Interviewer: The target is a thioredoxin family protein from the TACK group.

Target sequence: MTAKKIIVVSASWEEASKYVKKAVSELAKEMGFEVEFKEEDYEFLDKYGVKNEYGGIDIPQVFIQDKEVIKYVMSRVPLNERGQPDIDAAKKILLEAMGEKS

Starting minibinder: MPLLDRPSRVRFRIIDDDSTEPDDPGEEIEVPAGADVRATILPSGLVVFHVRLADGRRSFVYLARDEDLEPEDDVLNVTITLPLRRRR

This is the structural model for those sequences.
Amino acid sequence: MTAKKIIVVSASWEEASKYVKKAVSELAKEMGFEVEFKEEDYEFLDKYGVKNEYGGIDIPQVFIQDKEVIKYVMSRVPLNERGQPDIDAAKKILLEAMGEKS
Amino acid sequence: MPLLDRPSRVRFRIIDDDSTEPDDPGEEIEVPAGADVRATILPSGLVVFHVRLADGRRSFVYLARDEDLEPEDDVLNVTITLPLRRRR
Repeated sequence: MTAKKIIVVSASWEEASKYVKKAVSELAKEMGFEVEFKEEDYEFLDKYGVKNEYGGIDIPQVFIQDKEVIKYVMSRVPLNERGQPDIDAAKKILLEAMGEKS
Repeated sequence: MPLLDRPSRVRFRIIDDDSTEPDDPGEEIEVPAGADVRATILPSGLVVFHVRLADGRRSFVYLARDEDLEPEDDVLNVTITLPLRRRR
């Protein structure tokens, strides 16, 4: 169905990584998406990473690869009204980025 | 010997991408004493600065290359460029 791949660059020293990995893993299992997990791959982040307001690179970062095009999607799972990670919201963002209508 | 003895005096200069002036001072972030700062040099020459801000709530990495580094006496100056359209 889709030829696109989800790429997650994460680090075990950053707590947010587990929530992003959870959302991506669950969605990939549900939809059959290919996923690649990269641990502290700074060469990748140097090429494709998005800088934050301090000019630094937040970790984790999630990307979509479509053929040779790699685009940033998100760094953090969104928070719900109670300030808790909203895994379902993250899945919706990822589905939109995967181009459900393409 | 802790790495902090040498690079604890690292100053990050944050400049906008549309600034082509060599004298642009930019915004400066100096890593305060007691911050956890580590630097790793990858085979490609990429330097990774792992920075945790003093309040402990924010950590991230700066990625730099040799041309972004300017030693100045006991301080290492690192220039970080922000993309122009990030603010719009």

Designer: The structures and binding effects, however believable, are computed rather than measured.

Interviewer: What happens with V to I at position 51 and L to P at position 63 of the binder?

Designer: A large predicted loss, with no reliable pose, so the baseline stays. Binder V51 has no steady contact, but L63, on strand 5, rests against target Y42, L45, D46 and I57. Proline lacks a backbone NH and may disrupt that strand.

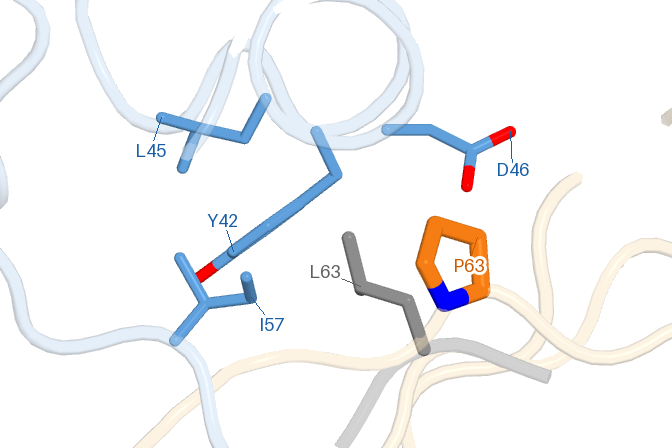
L to P at position 63, laid onto the earlier pose by target Y42, L45, D46 and I57, with the old side chain gray, the new orange and target residues blue. In every panel, a dashed line is a polar contact in that particular model; the description keeps to bonds found in a majority of the models.

Interviewer: And L to A at position 53 with F to M at position 60?

Designer: Predicted affinity is about level, and the baseline stands. The binder's loop residue 53 lets go of target Y54, and binder R58 loses its salt bridges. On strand 5, methionine keeps phenylalanine's contacts with target Y54 and G56, suggesting a flexible hydrophobic chain can substitute.

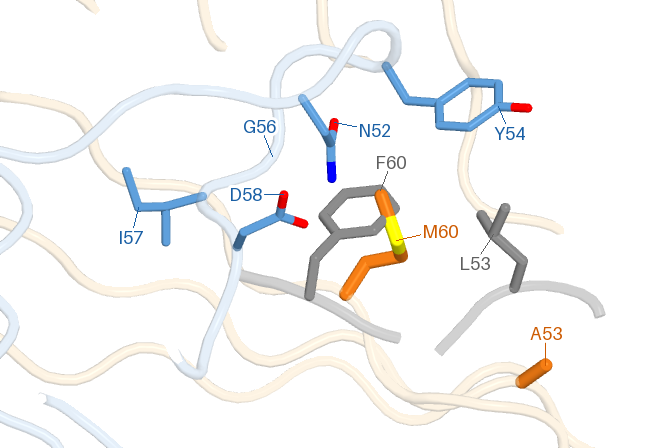
F to M at position 60 and L to A at position 53, near target Y54 and G56.

Interviewer: What about H to Y at position 50 and L to M at position 63?

Designer: Predicted affinity falls, so neither is kept. On strand 4, binder Y50 keeps target W13 and adds Y42, while M63 retains leucine's partners. Binder T81 loses a backbone hydrogen bond to target K51, but the contacts offer no clear explanation.

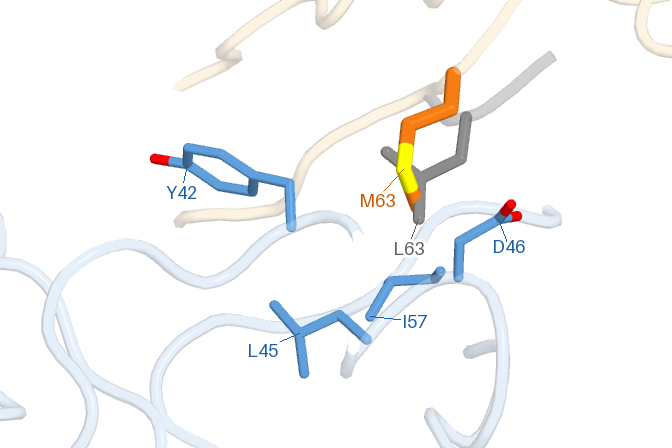
L to M at position 63, beside target Y42, L45, D46 and I57.

Interviewer: Suppose L to M at position 63 comes with I to L at position 29 and L to H at position 53.

Designer: That candidate gives a predicted loss and an uncertain pose, and is dropped. Binder I29, on strand 2, and L53 both touch target Y54 in the baseline. Methionine at 63 is common to this loss and the previous one, but is never tested alone.

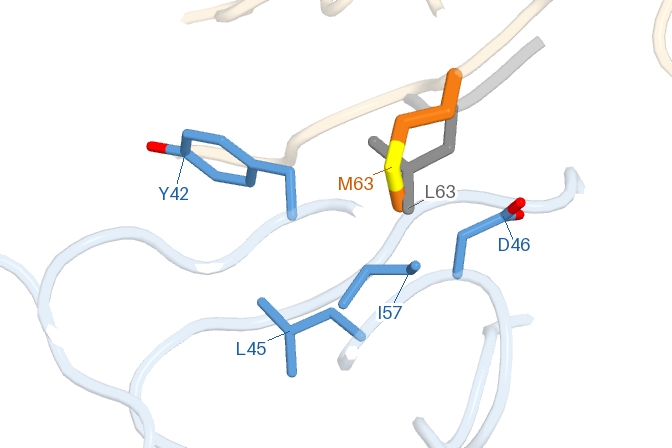
L to M at position 63, with target Y42, L45, D46 and I57.

Interviewer: How about L to F at position 46, V to A at position 61 and L to F at position 63?

Designer: Predicted affinity drops sharply, no dependable pose emerges, and the baseline holds. All three binder residues normally meet target Y42. Rings may crowd that helix, while alanine on strand 5 offers less surface to target W13 and I57.

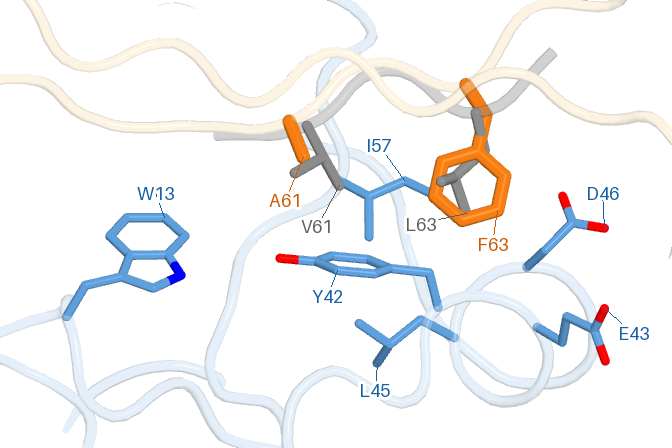
L to F at position 63 and V to A at position 61, near target W13, Y42 and I57.

Interviewer: And L to A at position 46 with L to T at position 53?

Designer: The predicted loss is large and the pose unresolved, so both are discarded. Binder L46, on strand 4, covers target Y42, E43 and D46. Since alanine at 53 was tolerated earlier, I suspect the lost bulk at 46.

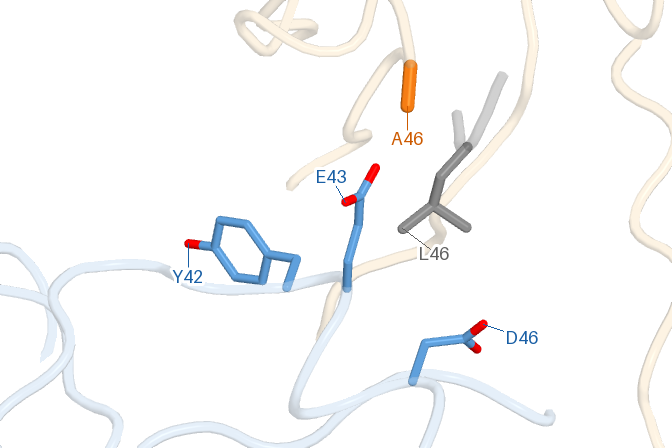
L to A at position 46, by target Y42, E43 and D46.

Interviewer: What of L to N at position 46, R to Y at position 58 and V to L at position 61?

Designer: We keep the baseline, as predicted affinity falls steeply without a credible pose. Asparagine puts a polar group where leucine covers target Y42. Tyrosine in the binder's loop cannot reproduce arginine's salt bridges to target E53 and D58, and leucine may fit valine's place poorly.

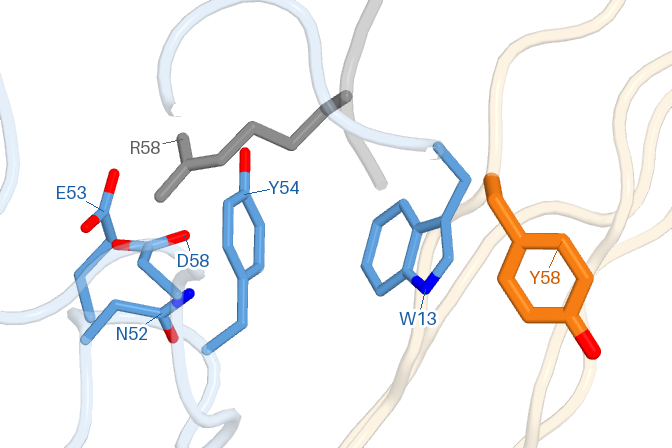
R to Y at position 58, laid onto the earlier pose near target E53, Y54 and D58.

Interviewer: What about T to R at position 40, H to R at position 50 and P to L at position 71?

Designer: Predicted affinity rises, making this the baseline. On strand 3, binder R40 forms a salt bridge with target E40, where threonine had no steady contact. Binder R50 lies against target W13 as histidine did, possibly adding a cation–π attraction, and binder R52 gains a hydrogen bond to W13's backbone. Position 71 stays off the interface. No mutation can take sole credit.

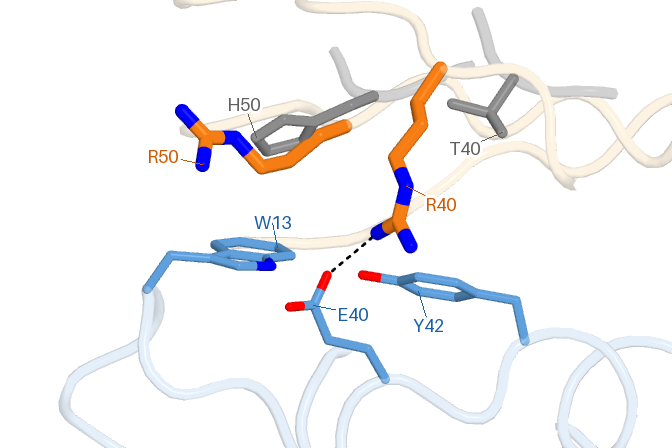
H to R at position 50 and T to R at position 40, with target W13, E40 and Y42.

Interviewer: And F to L at position 60 with Y to L at position 62?

Designer: A large predicted loss, so neither carries forward. Binder position 60 goes from touching target Y54, G56, I57 and D58 to Y54 alone. Position 62 keeps only G56, losing its hydrogen bond to target Y54's backbone. Flat rings probably suit this glycine-rich loop better than branched leucines.

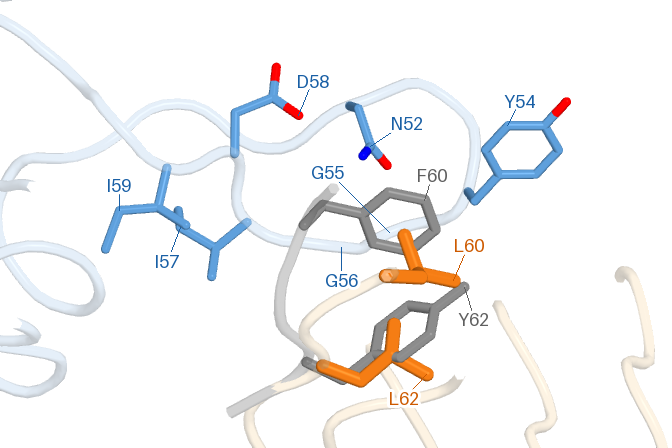
F to L at position 60 and Y to L at position 62, along target Y54, G55 and G56.

Interviewer: How do I to T at position 14, L to W at position 42 and Y to I at position 62 fare?

Designer: Predicted affinity plunges and the pose is unreliable, leaving the baseline in place. Binder I14, on strand 1, only grazes the target. Tryptophan on strand 3 may crowd target Y42, and isoleucine lacks both tyrosine's ring and its hydroxyl.

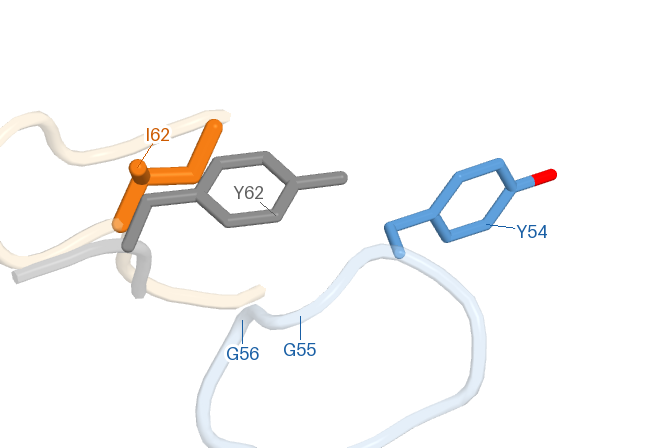
Y to I at position 62, beside target Y54, G55 and G56.

Interviewer: What about V to Y at position 48, S to L at position 59 and V to M at position 61?

Designer: This candidate is set aside for a large predicted loss, with no trustworthy pose. In the baseline, binder V48 touches target Y42, while S59 and V61 form backbone hydrogen bonds with target I59 and I57. Bulkier side chains may force these backbones apart, and leucine forfeits serine's hydrogen bond to target E14.

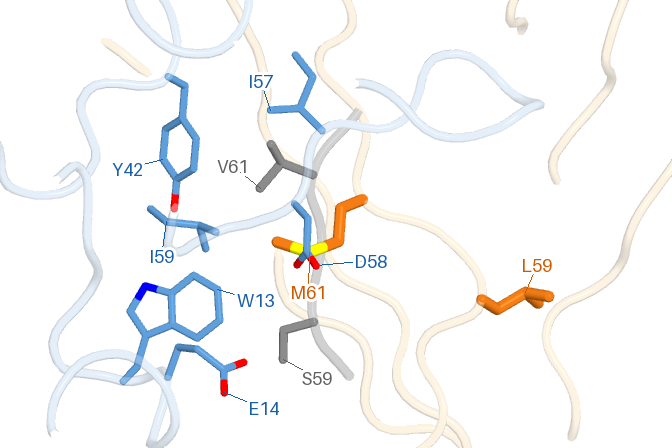
V to M at position 61 and S to L at position 59, near target W13, E14, I57 and I59.

Interviewer: And R to H at position 50 with I to L at position 80?

Designer: Predicted affinity declines, so neither stays. Histidine still touches target W13, but binder R52 and S59 lose their hydrogen bonds to the target backbone. On strand 7, position 80 leaves target G55. This fits a preference for arginine at 50 without isolating it.

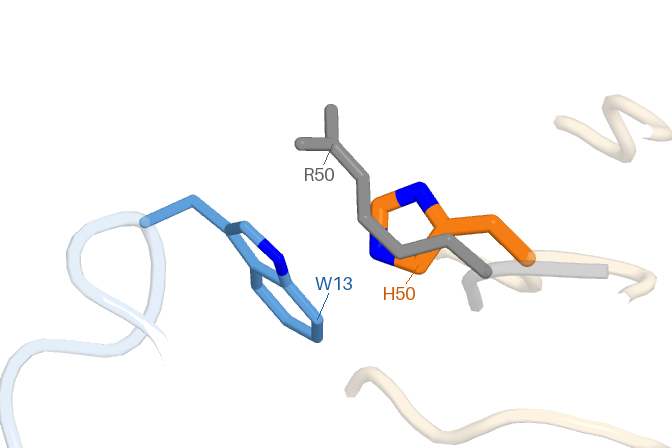
R to H at position 50, next to target W13.

Interviewer: What follows from A to E at position 35, R to L at position 50 and Y to Q at position 62?

Designer: A steep fall in predicted affinity and no settled pose, so the baseline remains. Binder loop position 35 has no steady contact. Leucine removes the positive charge beside target W13, and glutamine, though able to hydrogen-bond, has no ring to lay over target G55 and G56.

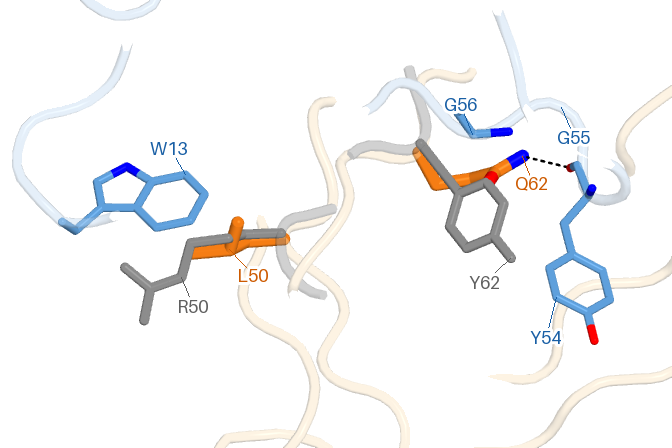
Y to Q at position 62 and R to L at position 50, with target W13, Y54, G55 and G56.

Interviewer: How about M to N at position 1 and L to Q at position 82?

Designer: A predicted gain, and both join the baseline. Binder position 1 stays clear of the target. On strand 7, position 82 trades contact with target G55 for a light brush against K51, and binder I80 also leaves G55. The contacts do not explain the gain.

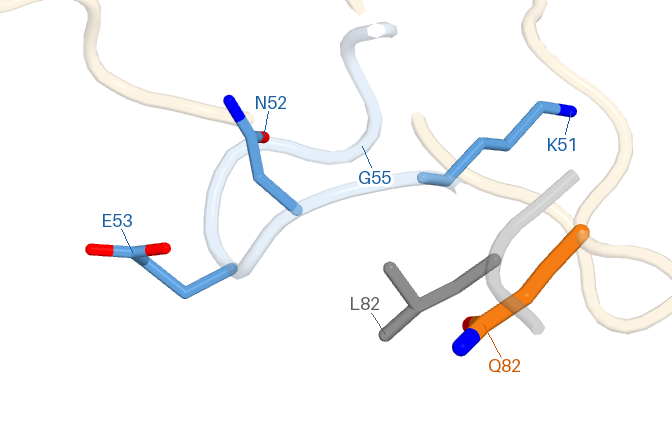
L to Q at position 82, near target K51 and G55.

Interviewer: And F to H at position 60 with R to K at position 65?

Designer: Predicted affinity goes down, and both are dropped. The more polar histidine loses phenylalanine's hold on target Y54, G56 and I57. In the binder's loop, lysine keeps the charge but loses arginine's salt bridges to target E43 and D46, perhaps through its shorter reach.

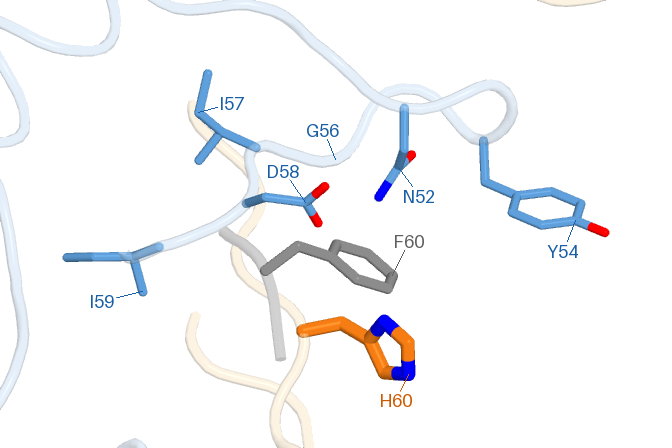
F to H at position 60, by target Y54, G56 and I57.

Interviewer: What about E to D at position 30, R to I at position 52 and Y to R at position 62?

Designer: The baseline survives a large predicted loss with no convincing pose. Binder E30 only skims target Y54, but R52 hydrogen-bonds to target W13's backbone, which isoleucine's side chain cannot do. Arginine may be a poor replacement for tyrosine's rigid ring.

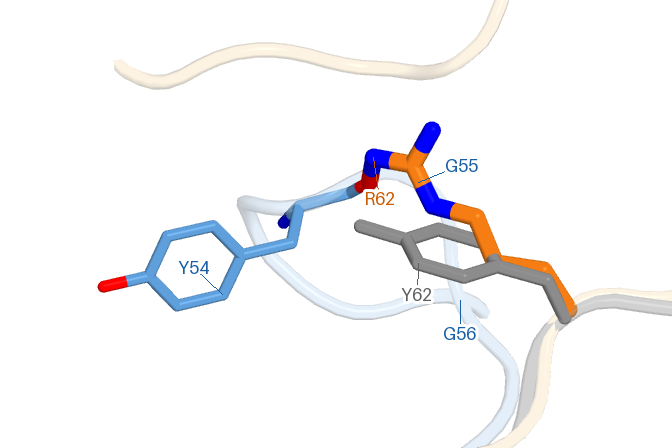
Y to R at position 62, with target Y54, G55 and G56.

Interviewer: And E to L at position 30 with F to Y at position 60?

Designer: Predicted affinity falls, so neither is adopted. Binder position 30 loses its faint contact with target Y54, and tyrosine at 60 makes no steady contact. Together with histidine, this suggests that polar groups are unwelcome at 60, even on a ring.

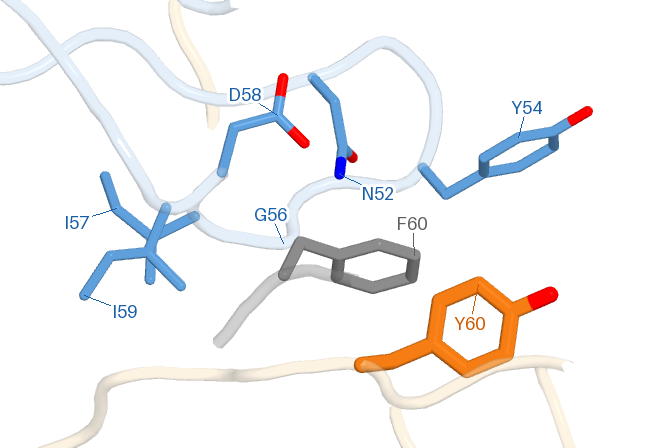
F to Y at position 60, near target Y54, G56 and I57.

Interviewer: How about S to I at position 44, V to A at position 61 and Y to S at position 62?

Designer: The predicted loss is large, the pose is doubtful, and the baseline is unchanged. Isoleucine removes the binder loop's hydrogen bond to target E43. The small replacements on strand 5 probably leave gaps against target W13, Y42 and the glycine loop.

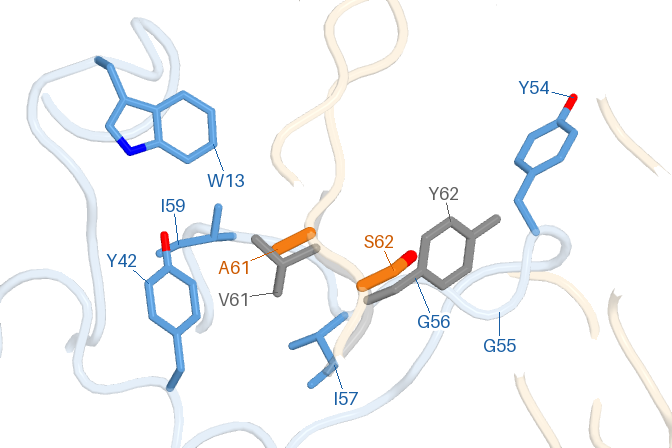
V to A at position 61 and Y to S at position 62, near target W13, Y42, G55 and G56.

Interviewer: What about E to V at position 27 and D to G at position 36?

Designer: Predicted affinity rises, and both enter the baseline. On strand 2, valine meets target Y54 where glutamate had no steady contact, plausibly because a nonpolar group suits that ring. Loop position 36 remains off the interface. Binder I14 settles against target G55 and binder R85 hydrogen-bonds to target K47's backbone, although binder R52 and S59 lose hydrogen bonds to target W13 and E14.

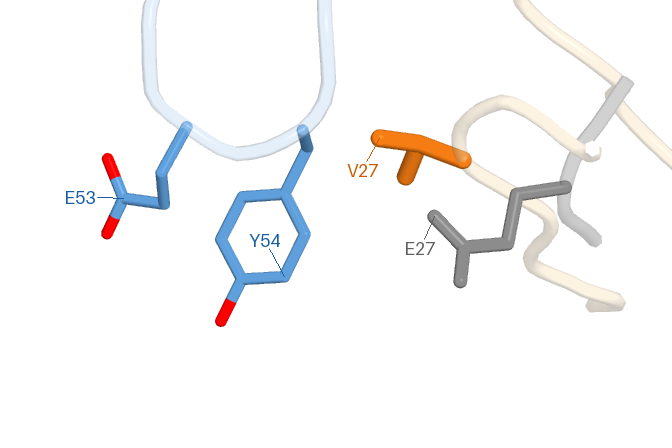
E to V at position 27, with the old binder laid onto the new pose beside target E53 and Y54.

Interviewer: Which design comes out best?

Designer: That candidate, with a confidently modelled interface and a large predicted gain over the start.

Final sequence: NPLLDRPSRVRFRIIDDDSTEPDDPGVEIEVPAGAGVRARILPSGLVVFRVRLADGRRSFVYLARDEDLELEDDVLNVTITQPLRRRR

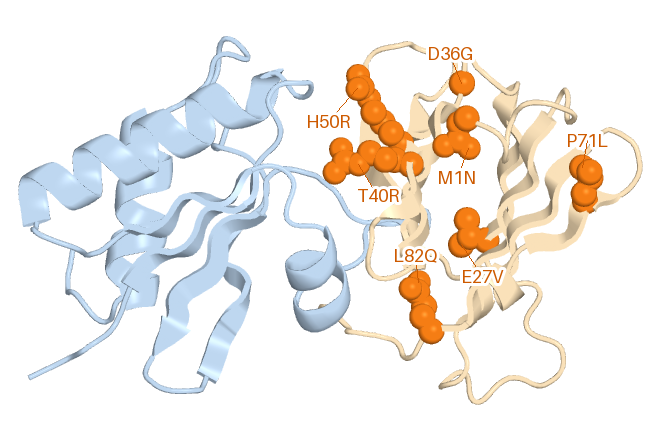
The final complex, with the target pale blue, the binder pale orange and side chains that differ from the start as orange spheres.

Interviewer: What does this target want from a binder?

Designer: The predictions favor binder strand 5 lying along the target's glycine-rich loop, with V61 bonded backbone to backbone with target I57. Binder position 62 favors tyrosine, for its ring and hydrogen bond. Position 60 favors phenylalanine, with methionine apparently tolerated. Target Y42 suits modest aliphatic side chains, namely binder L42, L46, V48, V61 and L63.

Around that core, the predictions favor binder R40 facing target E40, R50 against target W13 and V27 against target Y54, with a polar Q82 near target K51. They disfavor polar rings at binder position 60, replacing Y62, proline in strand 5, and resizing the residues around target Y42. Because the mutations come in groups, each preference remains an inference.